# Substitutions in a minibinder against Rothia ABC-three component system middle component 2

Target, possibly one domain of the full protein: MSNTLNTPPEVGVRVLCILVEAVPDSIDLHHLVFLDYALLHSADFGGPESLNPAYALRVGEFGMKRQWVREGLLLMIQSGLVQMSAGGHGFEFCASERAEDFLDGFESAYVGALRERARWVVECLWDSDDAPLVEWMRDVYEQWAHGHDVDEMGVEFW

Starting minibinder, 89 residues: MTMEEKVEKLTEIFVEIIKERHPELGSPEKVEFIREELRQELEFAKQLAGEPEEIFAQVAKEVLKYILGLEDPELDEKLLEAVKEVFNQ

Backbone model:
Amino acid sequence: MSNTLNTPPEVGVRVLCILVEAVPDSIDLHHLVFLDYALLHSADFGGPESLNPAYALRVGEFGMKRQWVREGLLLMIQSGLVQMSAGGHGFEFCASERAEDFLDGFESAYVGALRERARWVVECLWDSDDAPLVEWMRDVYEQWAHGHDVDEMGVEFW
Amino acid sequence: MTMEEKVEKLTEIFVEIIKERHPELGSPEKVEFIREELRQELEFAKQLAGEPEEIFAQVAKEVLKYILGLEDPELDEKLLEAVKEVFNQ
Repeated sequence: MSNTLNTPPEVGVRVLCILVEAVPDSIDLHHLVFLDYALLHSADFGGPESLNPAYALRVGEFGMKRQWVREGLLLMIQSGLVQMSAGGHGFEFCASERAEDFLDGFESAYVGALRERARWVVECLWDSDDAPLVEWMRDVYEQWAHGHDVDEMGVEFW
Repeated sequence: MTMEEKVEKLTEIFVEIIKERHPELGSPEKVEFIREELRQELEFAKQLAGEPEEIFAQVAKEVLKYILGLEDPELDEKLLEAVKEVFNQ
């Protein structure tokens, strides 16, 4: 049985883990998609052992991943665990004051592993001193959108 | 006009403005990807709480940077004006 099914509750919990670690920051949808991917594939970024086997995210599949994150976020917003605001990057999302107590209610090793990896991706990728997440996102879009140097396969890691 | 009709109308208006300004994105495959991403983002925005015109204006702010990976402030302004025009009809 896969621990990494992409149903709205499962994606919602993963995204909530990320948002709790980011408090007091808000994160936009597009960064959340990349952070969720990095959470599941953390070993590829130098972090803890990955939770999901190697599943290459191609540029053409990015829209599907974004839709999964949207559906998870809507469930979390409807549940009062995530709040939306308007920001300089469009919509931004943050964990509500109820989110940490909600996550503390889980007593599974899997949720513990999610929270460990969420902490890692927030501390190491979301922290913007060198902006490695933004550079990664830009490189993927440039490979897709612009140029003769863009491989149609895009970023296999991505 | 219903919110569903606004979503459909804005999706097509945004696609046409983007194609005119950035013809390198005009291949059929890229246009269909852009259309579907815009539609999904506007449908998501429709479900969020807030004033509808302001909510759709946030989609216009996202489109170039996060959906297309582009920086074009003049295009941002055209997309924002399209939102205003749809809500003033």

The target site combines helical residues, including H30, R66, R70, Y141 and W144, with strands carrying M84, F91 and F93 and a loop from G87 to G90. The binder meets it with helices 2 and 3. All structures and binding outcomes here are predictions from a model, not measurements. Each round modifies the incumbent, the best design so far, and is compared with it.

## Round 1: L48→R

L48→R lowers computed binding. The leucine, on helix 2, rests against target M84 and F91, whereas the arginine variant cannot be placed reliably. A charge probably suits this greasy patch poorly, and L48 stays.

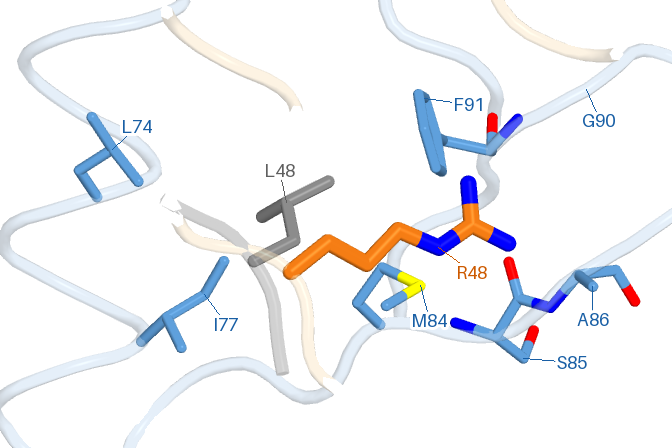
L48→R overlaid on the earlier pose near target M84 and F91, with the old side chain gray, the new one orange and target residues blue. Here and below, any dashes link polar atoms that lie close in one sampled model; the text counts only contacts that most of the models share.

## Round 2: Q40→E/K65→Y

With Q40→E/K65→Y, computed binding goes up sharply, giving a new incumbent. On helix 2, position 40 trades a hydrogen bond to target R70 for salt bridges to R66 and R70. On helix 3, where lysine has no stable partner, tyrosine lies against target H89 and V134, and its backbone hydrogen-bonds to target R138. The binder also shifts, and neither substitution can be credited separately.

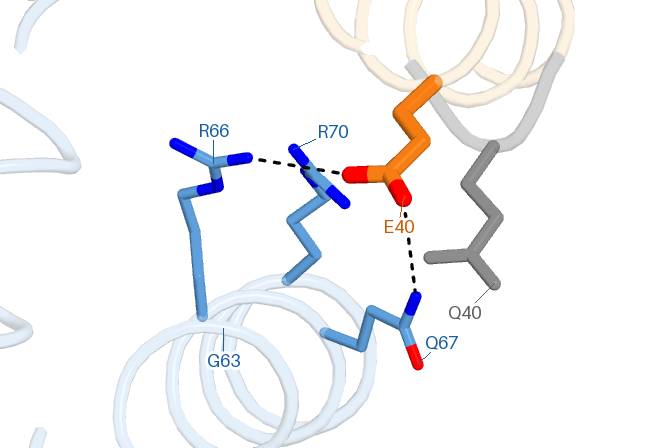
Q40→E with target R66 and R70.

## Round 3: Y65→W

Y65→W makes the design more likely to bind, by the model, and is carried forward. Tryptophan keeps the contact with target H89 and the backbone bond to target R138, but leaves V134. Its larger ring may cover the histidine better, though no new contact explains the gain.

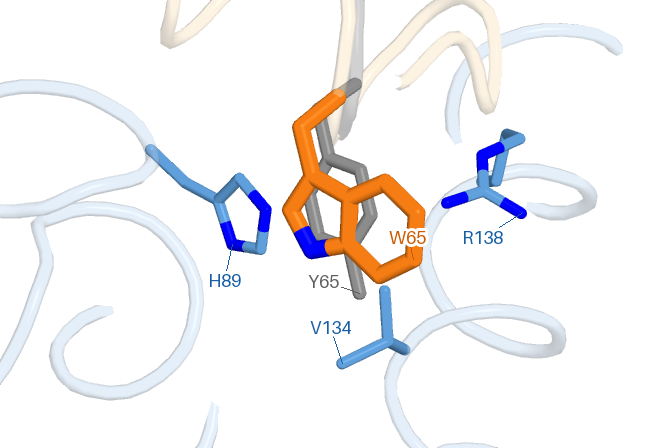
Y65→W beside target H89, V134 and R138.

## Round 4: E40→I

Computed binding rises with E40→I, which joins W65 in the incumbent. Isoleucine gives up the salt bridges to target R66 and R70 and only grazes R70. Elsewhere, binder E37 gains a hydrogen bond to target W144, and binder E71 a salt bridge to target R138. With binder E37 and E41 available to pair with R66 and R70, another acid here may be unnecessary.

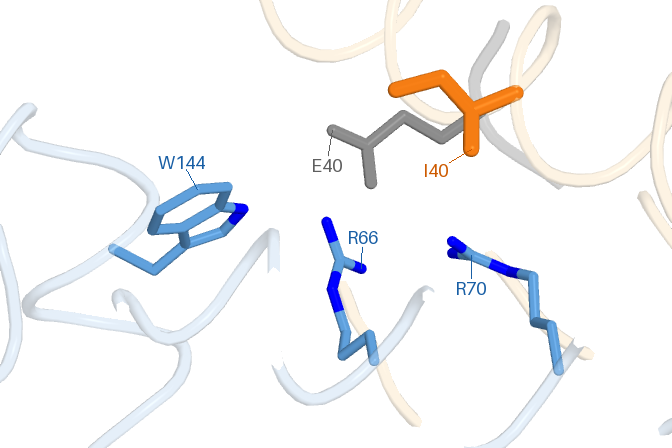
E40→I with target R66, R70 and W144.

## Round 5: I40→Q/I67→L

The pair I40→Q/I67→L sends computed binding far down. Glutamine recovers its hydrogen bond to target R70. On helix 3, however, isoleucine sits against target H30 and Y141, while leucine merely brushes R66 and Y141. Looser packing could be the cost, but this round cannot separate the substitutions.

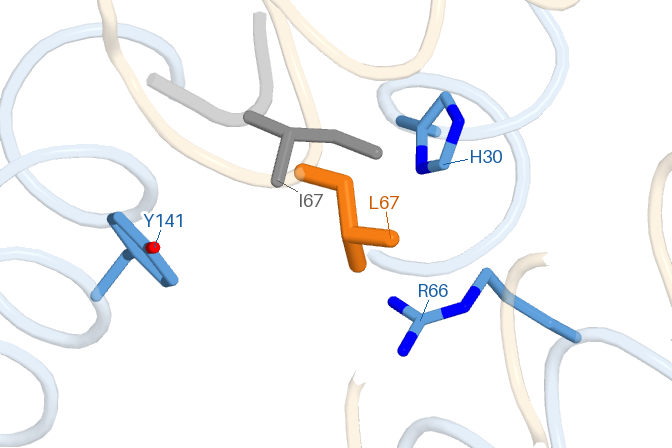
I67→L near target H30, R66 and Y141.

## Round 6: Q58→E

After Q58→E, the model finds binding much less likely. The glutamine, on helix 3, hydrogen-bonds to the backbone of target G87 and G90. Glutamate still touches target A86 and F91 but loses those bonds. An amide can donate hydrogen bonds to backbone carbonyls and a carboxylate cannot, which plausibly explains why a similar shape is not enough.

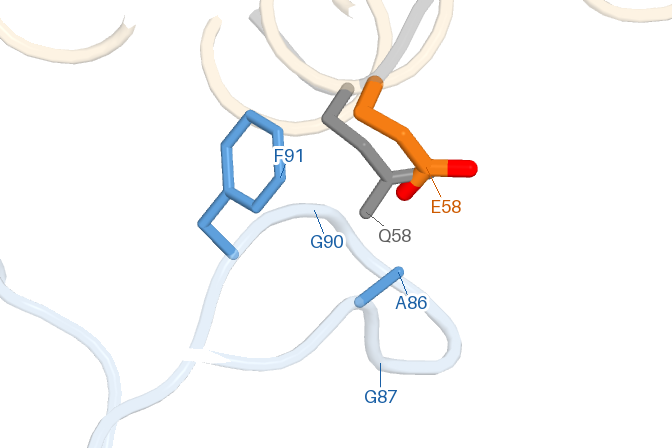
Q58→E with target A86, G87, G90 and F91.

## Round 7: I67→L

On its own, I67→L cuts computed binding steeply, so it could account for round 5. Leucine here retains isoleucine's partners, target H30 and Y141, leaving the drop unexplained locally. Farther away, binder A45 and L48 lose contact with target F91 and F93, respectively. The different branching may alter how the helices sit.

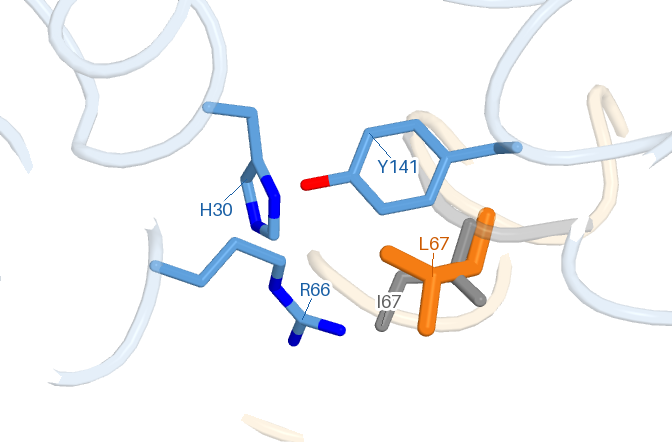
I67→L alongside target H30, R66 and Y141.

## Round 8: Y66→E

Y66→E brings a large fall in computed binding. The tyrosine, on helix 3, hydrogen-bonds to target D28 and nestles among H30, H89 and M137. In a shifted pose, glutamate touches target L29 and H30 and makes backbone hydrogen bonds to H30 and R66 of the target. These apparently cannot replace the ring and its hydroxyl.

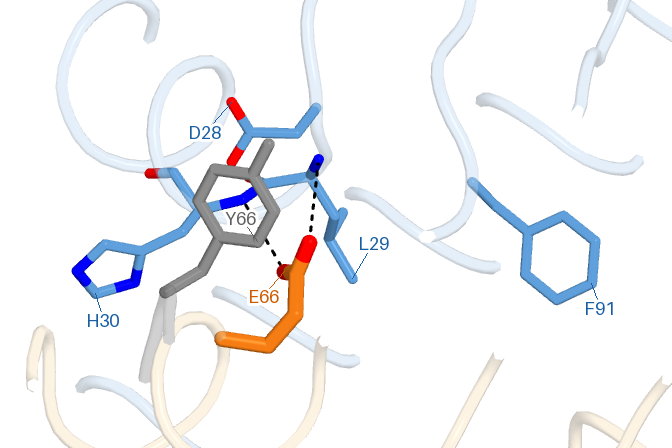
Y66→E near target D28, L29 and H30, with the old binder overlaid on the new pose.

## Round 9: Q58→F

Computed binding goes down with Q58→F. The ring meets target L29 and F91 as the binder moves, but the hydrogen bonds to the target's G87 and G90 backbone disappear. Hydrophobic contact seems an incomplete substitute for that polar grip on the loop.

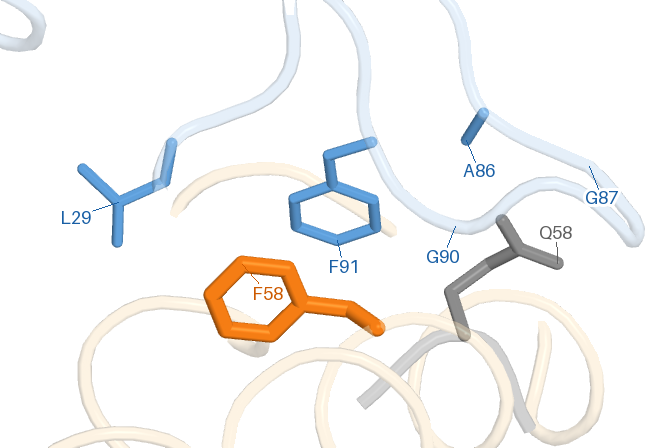
Q58→F with target L29, G87, G90 and F91.

## Round 10: I67→K

I67→K leaves the design far less likely to bind, by the model. Lysine still reaches target Y141, but loses H30 and brings its positive charge close to target R66. Repulsion and poorer packing probably both contribute, though leucine shows that this position is sensitive even without a charge.

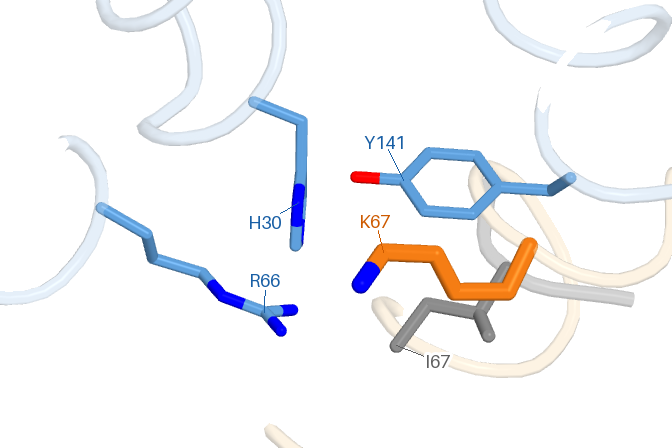
I67→K beside target H30, R66 and Y141.

## Round 11: E37→M

With E37→M, computed binding drops heavily. This helix 2 glutamate forms a salt bridge with target R66 and a hydrogen bond with W144. Methionine instead leans on target Y141 and W144. Despite the aromatic neighbours, the position appears to need its polar interactions.

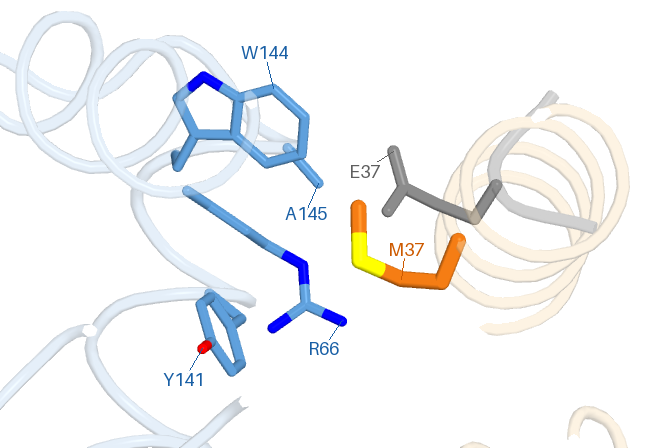
E37→M with target R66, Y141 and W144.

## Round 12: F44→W/Q58→W

The model rates F44→W/Q58→W much less likely to bind. In the incumbent, F44 on helix 2 contacts target L29 and R70, while Q58 holds the target's glycine-rich loop. The variant has no dependable pose from which to read contacts. Excess bulk is a reasonable guess, but neither tryptophan can be singled out.

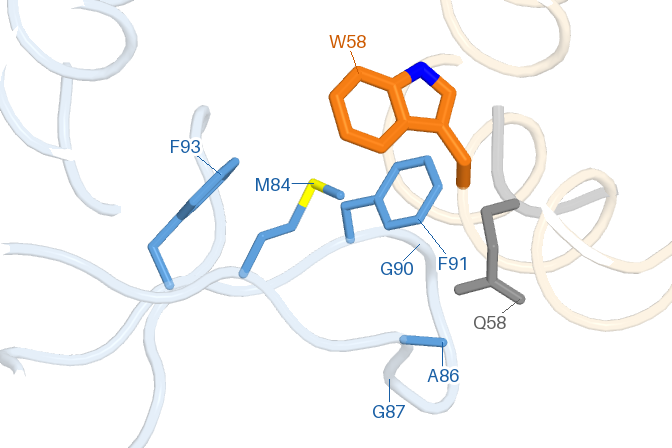
Q58→W overlaid on the earlier pose, near target A86, G87, G90 and F91.

## Round 13: W65→N

W65→N greatly reduces computed binding. Asparagine still touches target H89 and even adds a hydrogen bond to its backbone, but the pose changes and binder K30 and F33 part from target H146 and A145, respectively. Together with round 3, this suggests that a broad ring is worth more here than the extra bond.

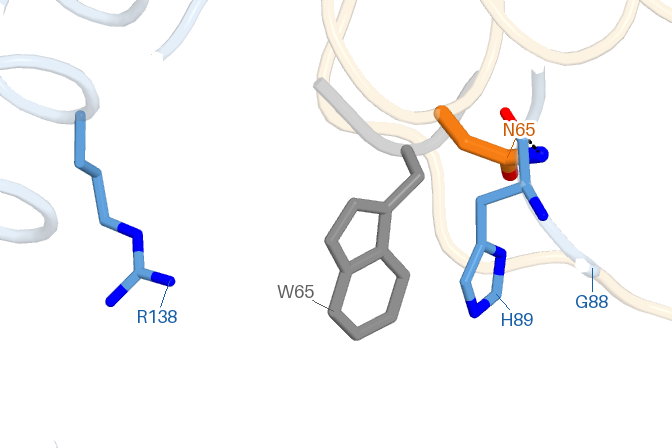
W65→N with target G88, H89 and R138.

## Round 14: Y66→M

Computed binding falls a long way with Y66→M. The binder repositions, and methionine keeps only target H30, losing D28, H89 and M137. Since a neutral replacement also fares badly, charge is unlikely to be the whole explanation for round 8.

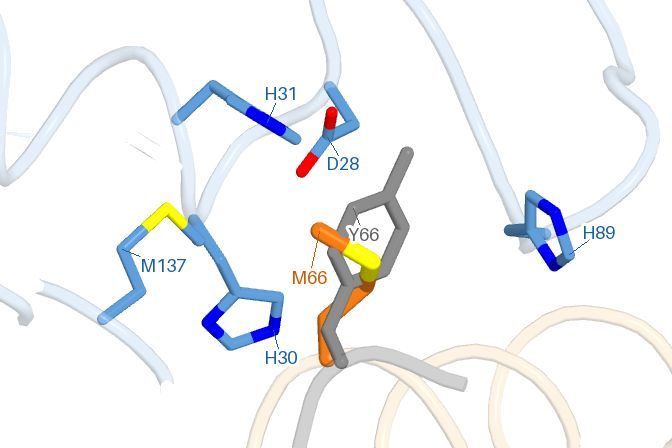
Y66→M among target D28, H30, H89 and M137.

## Round 15: I40→Q/Y66→E

I40→Q/Y66→E makes binding far less likely in the model. Glutamine again hydrogen-bonds to target R70. In a shifted pose, glutamate bonds with target H30 but sits near the negative charge of D28, formerly the tyrosine's partner. The result fits round 8, where Y66→E alone is enough for a large loss.

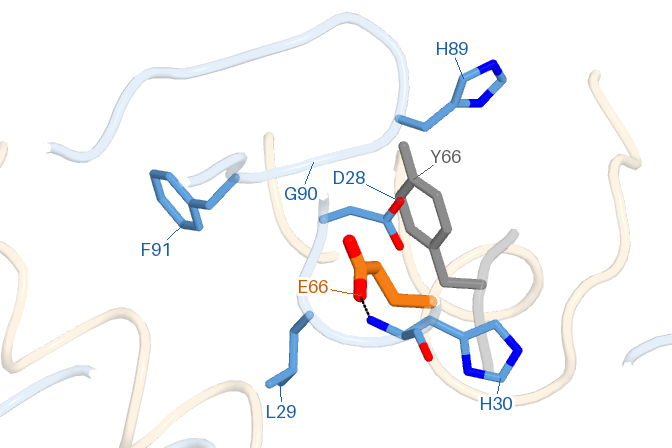
Y66→E near target D28, H30 and H89, with the old binder superimposed on the new pose.

## Round 16: F33→K/I40→Q

Under F33→K/I40→Q, computed binding declines. On helix 2, lysine preserves the phenylalanine's contacts with target W144 and A145 and adds a salt bridge to D149, while glutamine bonds to target R70. Binder E37 loses its hydrogen bond to target W144, and binder L48 its contact with target F93. These losses may outweigh the gains, but either substitution could be responsible.

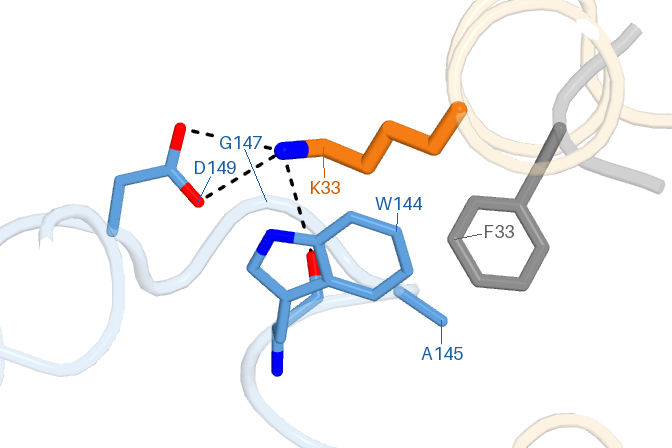
F33→K with target W144, A145 and D149.

## The best design: Q40→I/K65→W

The incumbent from round 4 is the best overall, with computed binding far above the start and a confidently predicted interface.

Final sequence: MTMEEKVEKLTEIFVEIIKERHPELGSPEKVEFIREELRIELEFAKQLAGEPEEIFAQVAKEVLWYILGLEDPELDEKLLEAVKEVFNQ

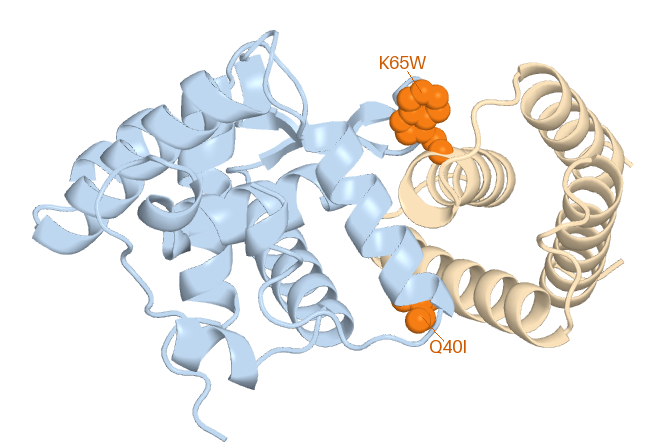
The final complex, with the target pale blue, the binder pale orange and the side chains from Q40→I/K65→W as orange spheres.

## What this target wants from a binder

On binder helix 3, the predictions favor glutamine at 58 to bond with the target's loop backbone, and a large aromatic at 65, preferably tryptophan, against target H89. They favor tyrosine at 66, reaching target D28, H30, H89 and M137, and isoleucine at 67 against target H30 and Y141.

On helix 2, they favor glutamate at 37 for target R66 and W144, and a hydrophobic residue such as leucine at 48 for the target's strands. Isoleucine does better than glutamate at 40 despite making little contact. Binder F33, E41 and F44 also line the interface, though none is tested alone.

The changes to avoid, by the model, are arginine at 48, an acid or phenylalanine at 58, loss of the acid at 37, loss of the rings at 65 or 66, and lysine or even leucine at 67. The bond from binder E37 to target W144 vanishes in every reliably placed variant after round 4, even when the substitution lies on the other helix. The predictions thus seem to favor preserving the fit of both helices over adding an isolated hydrogen bond or salt bridge.